# Editing a minibinder against a putative pterin-4-alpha-carbinolamine dehydratase

The target is a bacterial putative pterin-4-alpha-carbinolamine dehydratase.

Target sequence: MAPSPLSPAEVESRLAGLDGWSLVEGKLHRELGFADFNEAFGFMARAALAAERLDHHPDWSNSWNTVTVDIVSHAAGGVTETCFALATRMSELAGGASARP

Starting binder sequence: SDDDDDDEDAYEAKLEKLEAKMEKFGQNLANLARALGLSDEDISVKMTQESDDDDDGRTLRITVEANLGGLRVTKTFTVRG

All structures and binding outcomes here are computed predictions, and none has been checked by experiment.

1. Before Glu41Val goes on an order sheet, is it predicted to hurt binding? Result: No, it is essentially neutral. This binder loop residue rests against the target's Trp64 as either glutamate or valine, so the contact apparently does not need the acid group. The starting sequence remains the working design.

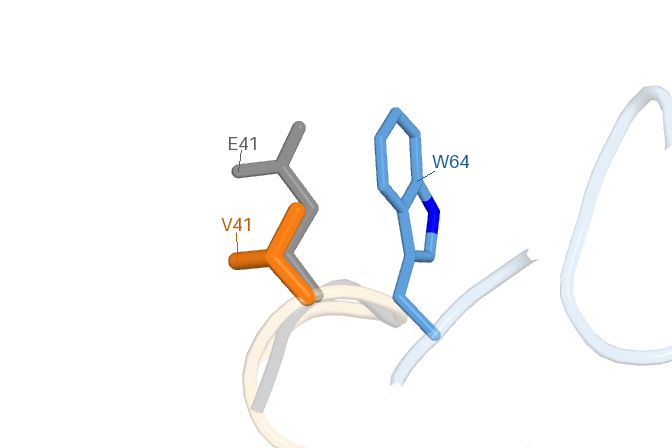
Glu41Val beside target Trp64, with the old side chain gray, the new one orange and target residues blue, as in every close-up. Each close-up shows one of several predicted models, with close polar atoms joined by dashes; some don't hold up in repeat predictions, and the text doesn't count them.

2. How does Gly26Val alter predicted recognition of the target? Result: Recognition worsens sharply. Glycine in the binder's first helix only grazes target Phe37, Asn38 and Phe41. Valine presses on both rings, while binder Leu18 loses target Leu49 and binder Glu19 loses target Arg46. The added bulk probably shifts the helix, and the edit is dropped.

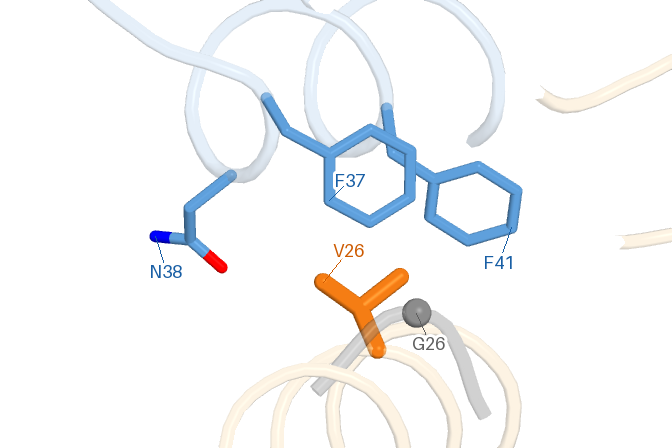
Gly26Val with target Phe37, Asn38 and Phe41.

3. Is the variant with Met22Phe, Glu23Pro and Ser51Pro expected to bind less or more avidly than the working design? Result: Far less avidly. In the binder's first helix, Phe22 extends methionine's contact with target Ala45 to Phe41 and Leu49, but Pro23 gives up a salt bridge to target Arg46. In the first strand, Pro51 loses serine's hydrogen bond to target Glu52. Proline can also disrupt helices and strands, though no single edit can be blamed. All three are discarded.

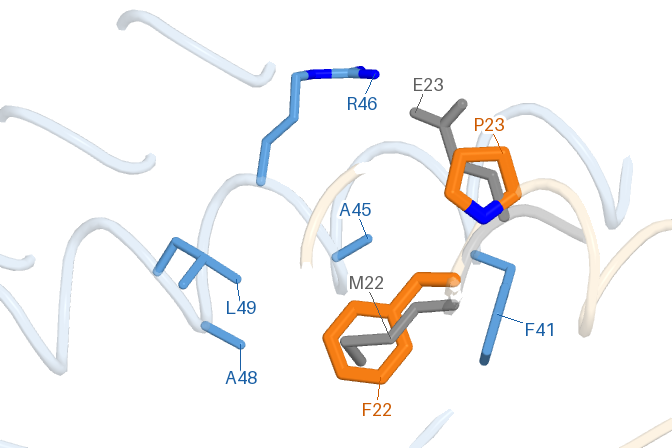
Met22Phe and Glu23Pro with target Phe41, Ala45, Arg46, Ala48 and Leu49.

4. What impact does Val45Thr have on predicted binding strength? Result: Binding strength increases. This residue lies in the binder's first strand, pairing backbone to backbone with target Asn62 and touching Phe37 and Phe41. Threonine keeps those interactions and adds a hydrogen bond to Asn62. Its valine-like shape with a hydroxyl seems to suit a spot where aromatic and polar surfaces meet. This variant becomes the working design.

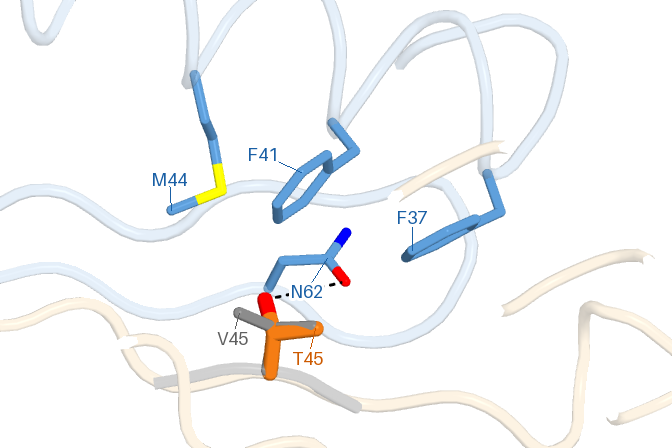
Val45Thr with target Phe37, Phe41, Met44 and Asn62.

5. In what direction, if any, does Leu60Val move predicted binding? Result: It stays about where it is. From the binder's second strand, both side chains lie against target Glu52, so the shorter one appears sufficient. With nothing gained, the working design keeps leucine.

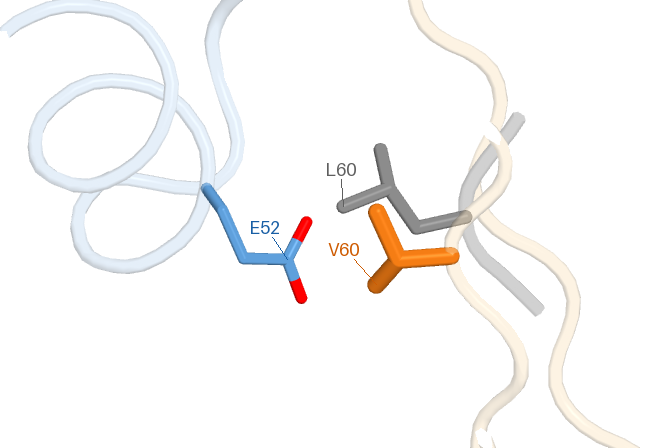
Leu60Val with target Glu52.

6. Before anyone orders Thr45Arg, is it expected to hurt binding? Result: Yes, binding suffers badly. Arginine retains the binder strand's contacts with target Phe37, Phe41 and Asn62, and even hydrogen-bonds to the backbone of Trp64. However, binder Phe25 loses its contact with target Phe41. A long, charged side chain probably crowds this aromatic patch at a cost the extra bond cannot repay. Threonine stays.

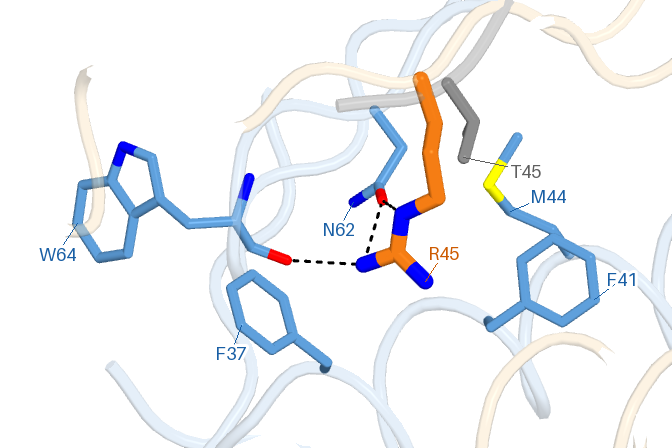
Thr45Arg with target Phe37, Phe41, Met44, Asn62 and Trp64.

7. How do Glu12Lys, Glu19Gln and Leu29Glu together alter modelled recognition? Result: Recognition worsens. All three sit in the binder's first helix. Lys12 forfeits the salt bridge to target Arg53, and Glu29 loses leucine's hydrophobic contact with target Phe37. Gln19 still meets target Arg46 and Leu49 and adds Ala45. Either loss could explain the decline, and none of the edits is kept.

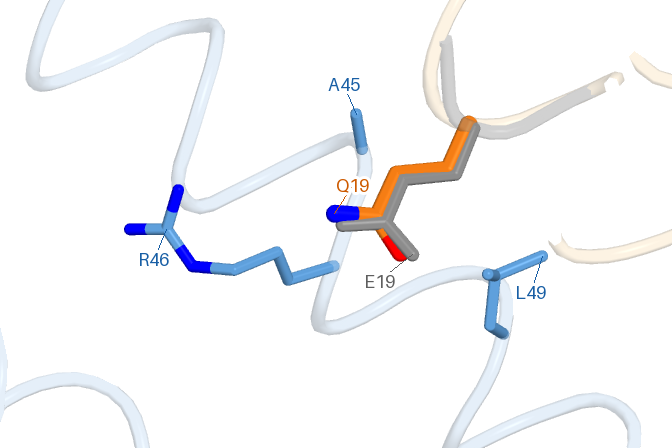
Glu19Gln with target Ala45, Arg46 and Leu49.

8. Is the Val64Arg variant predicted to bind less or more avidly than the working design? Result: Much less avidly. Valine in the binder's second strand contacts target Phe41. Arginine reaches Met44 as well, but binder Met47 loses both its contact with target Phe41 and its hydrogen bond to the backbone of Trp60. The bulky charge likely displaces its neighbour on this hydrophobic surface, so valine is retained.

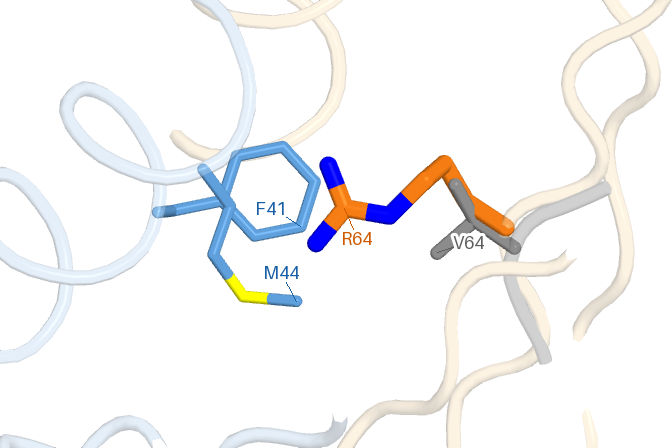
Val64Arg with target Phe41 and Met44.

9. What is the impact of Gly26Asp on computed binding strength? Result: Binding strength decreases. Aspartate fills the space beside target Phe37, Asn38 and Phe41, while the binder's Glu23 loses its salt bridge to target Arg46 and its Phe25 leaves target Phe41. Since both a hydrophobic and an acidic replacement fare worse, lack of room is the likely common cause. Glycine remains.

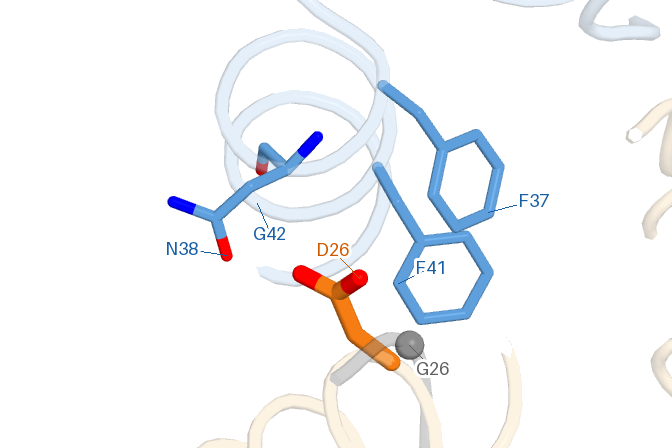
Gly26Asp with target Phe37, Asn38, Phe41 and Gly42.

10. Which way, if at all, does Ile43Phe move predicted binding? Result: Downward. In the binder's first strand, either residue touches target Phe37 and pairs with the backbone of Trp64. The direct contacts therefore do not explain the drop, though binder Phe25 again loses target Phe41, hinting that the larger ring disturbs nearby packing. The edit is not adopted.

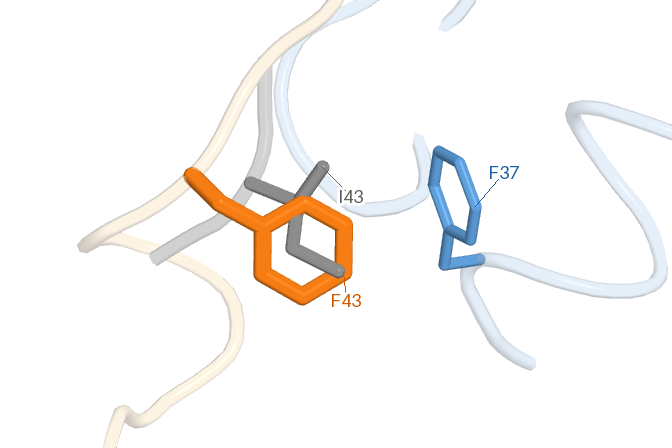
Ile43Phe with target Phe37.

11. Before Glu16Ile, Met47Glu and Arg58Leu are ordered together, are they predicted to hurt binding? Result: Yes, binding suffers. Binder helix position 16 loses only a faint contact with target Leu49. In the first strand, methionine spans target Phe41, Met44 and Trp60, whereas Glu47 touches only Trp60 and loses the hydrogen bond to its backbone. In the second strand, Leu58 abandons arginine's salt bridges to target Glu52 and Asp55. Both strand edits are plausible causes, and the whole set is dropped.

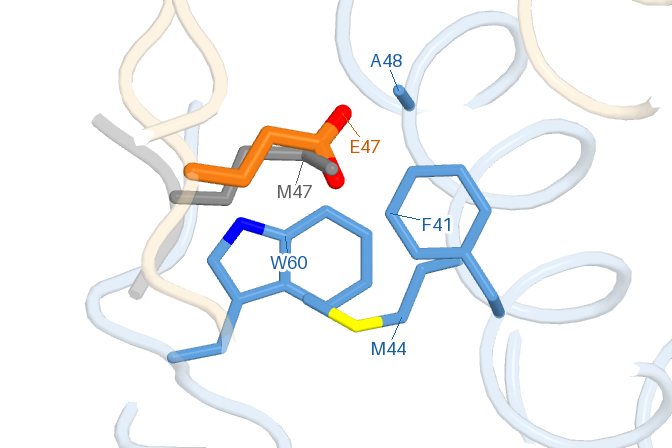
Met47Glu with target Phe41, Met44, Ala48 and Trp60.

12. How does Leu29Arg change predicted recognition of the target? Result: Recognition worsens. Leucine in the binder's first helix sits against target Phe37, which arginine hardly reaches. Binder Met47 also loses its hydrogen bond to the backbone of target Trp60. Both losses also appear in the variant containing Leu29Glu, suggesting that this position needs a hydrophobic side chain. Leucine stays.

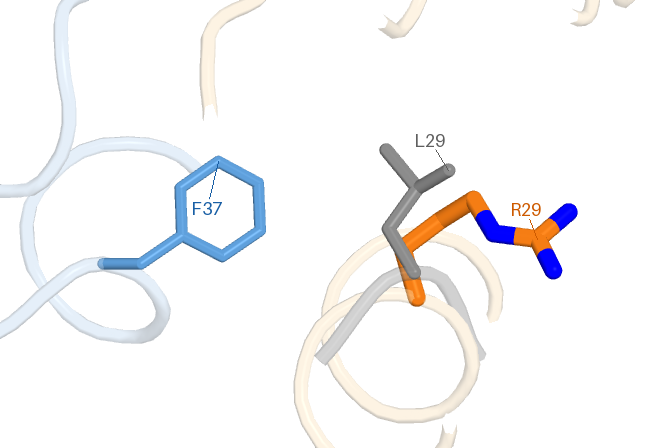
Leu29Arg with target Phe37.

13. Does the Glu41Lys variant bind less or more avidly than the working design in the model? Result: More avidly. Lysine in the binder's loop lies against target Trp64 just as glutamate does, so the contacts leave the gain unexplained. Because valine is neutral here, removing the acid seems insufficient, and a positive charge near the indole ring may be what helps. Lys41 joins Thr45 in the working design.

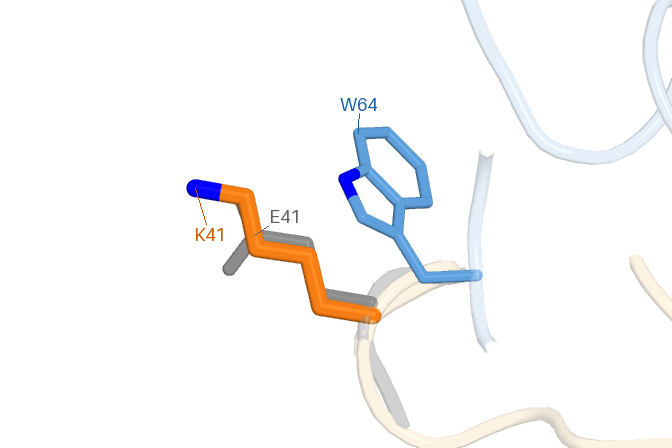
Glu41Lys with target Trp64.

14. What impact is Thr45Asp expected to have on binding strength? Result: Binding strength decreases. Aspartate preserves the binder's backbone pairing with target Asn62 and still touches Phe41, but loses Phe37 and the additional hydrogen bond to Asn62. Together with the valine and arginine outcomes, this suggests that the site favors a compact, uncharged residue able to hydrogen-bond. Threonine is kept.

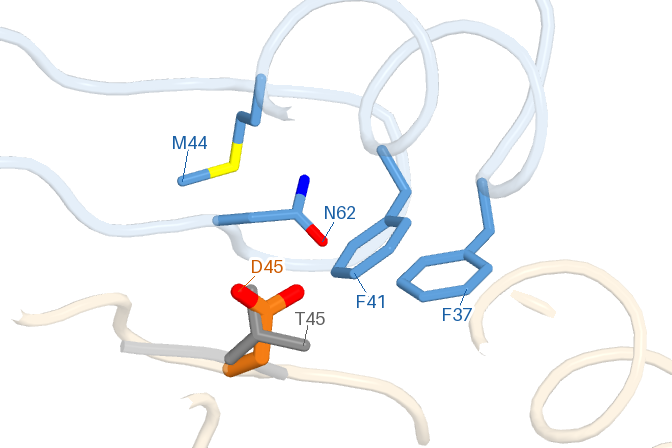
Thr45Asp with target Phe37, Phe41, Met44 and Asn62.

15. In what direction, if any, do Tyr11Phe, Gln49Met and Leu71Arg move predicted binding? Result: Upward. In the binder's first strand, Met49 gives up glutamine's hydrogen bond to the backbone of target Ala48 but still touches Ala48 and His57, adds Ala51, and hydrogen-bonds to the His57 backbone. In the first helix, Phe11 loses tyrosine's hydrogen bond and packing with target Glu52, whose backbone now bonds to binder Arg58. Position 71, in the third strand, has no lasting target contact before or after. Methionine may suit the alanine-lined surface, but the credit cannot be divided. All three edits enter the working design.

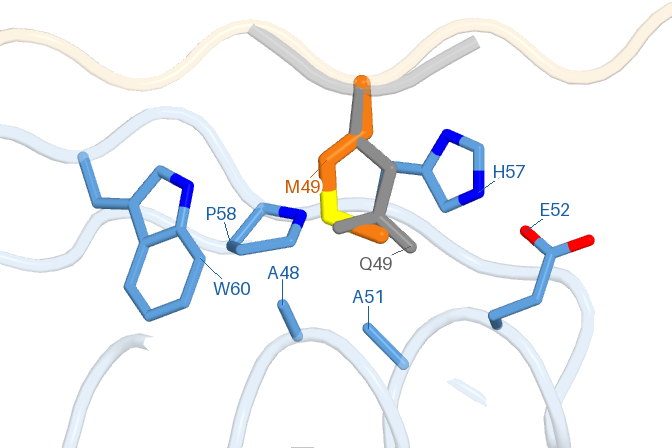
Gln49Met with target Ala48, Ala51, Glu52, His57, Pro58 and Trp60.

16. Before Met49Trp goes on an order sheet, is it predicted to hurt binding? Result: Yes, severely. Tryptophan keeps target Ala48 and His57 and reaches Pro58 and Trp60, but loses Ala51 and the hydrogen bond to the His57 backbone. Binder Met47 and Arg58 also lose their bonds to the backbones of target Trp60 and Glu52, respectively. The rigid ring is probably too large for the strand to sit properly, so methionine stays.

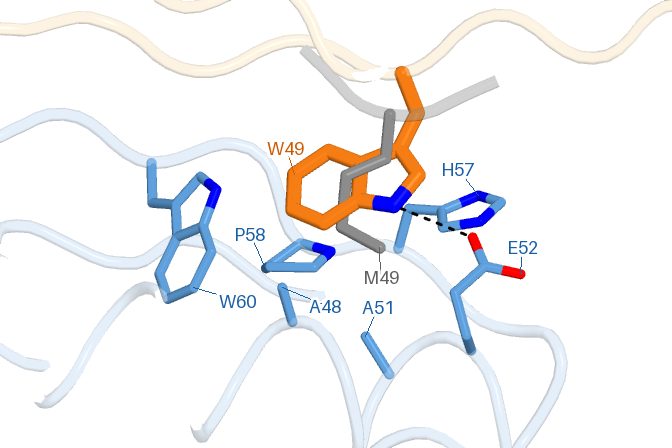
Met49Trp with target Ala48, Ala51, Glu52, His57, Pro58 and Trp60.

The best design overall is variant 15, carrying Tyr11Phe, Glu41Lys, Val45Thr, Gln49Met and Leu71Arg. It is predicted to bind far better than the starting design, with a confidently modelled interface.

Final binder sequence: SDDDDDDEDAFEAKLEKLEAKMEKFGQNLANLARALGLSDKDISTKMTMESDDDDDGRTLRITVEANLGGRRVTKTFTVRG

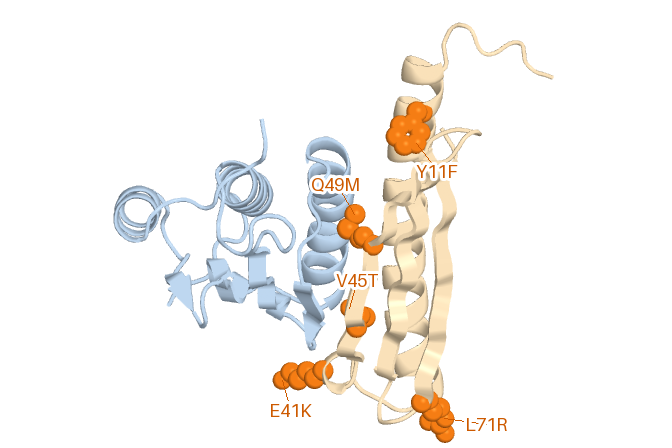
The whole final complex, with the target pale blue, the binder pale orange and the side chains that differ from the start as orange spheres.

For this target, the predictions favor a binder that pairs one strand with the backbone at Asn62 and Trp64 and covers the hydrophobic surface around Phe37 and Phe41. Along that binder strand, they favor isoleucine over phenylalanine at 43, threonine at 45, and flexible hydrophobic methionines at 47 and 49, although the support for methionine rests partly on combined edits. Binder Leu29 and Val64 complete the hydrophobic cover, Gly26 appears to let the helix approach closely, and lysine is preferred at loop position 41.

Around the edges, the favored designs keep complementary charges: binder Glu12 and Glu23 meet target Arg53 and Arg46, and binder Arg58 meets target Glu52 and Asp55, though none of these pairs is tested alone. Binder position 60 accepts leucine or valine. The predictions argue against charges at binder positions 29, 45 and 64, added bulk at 26, 43 and 49, and probably proline in the contacting helix or strand. Extra contacts at one residue do not pay when its neighbours lose their fit.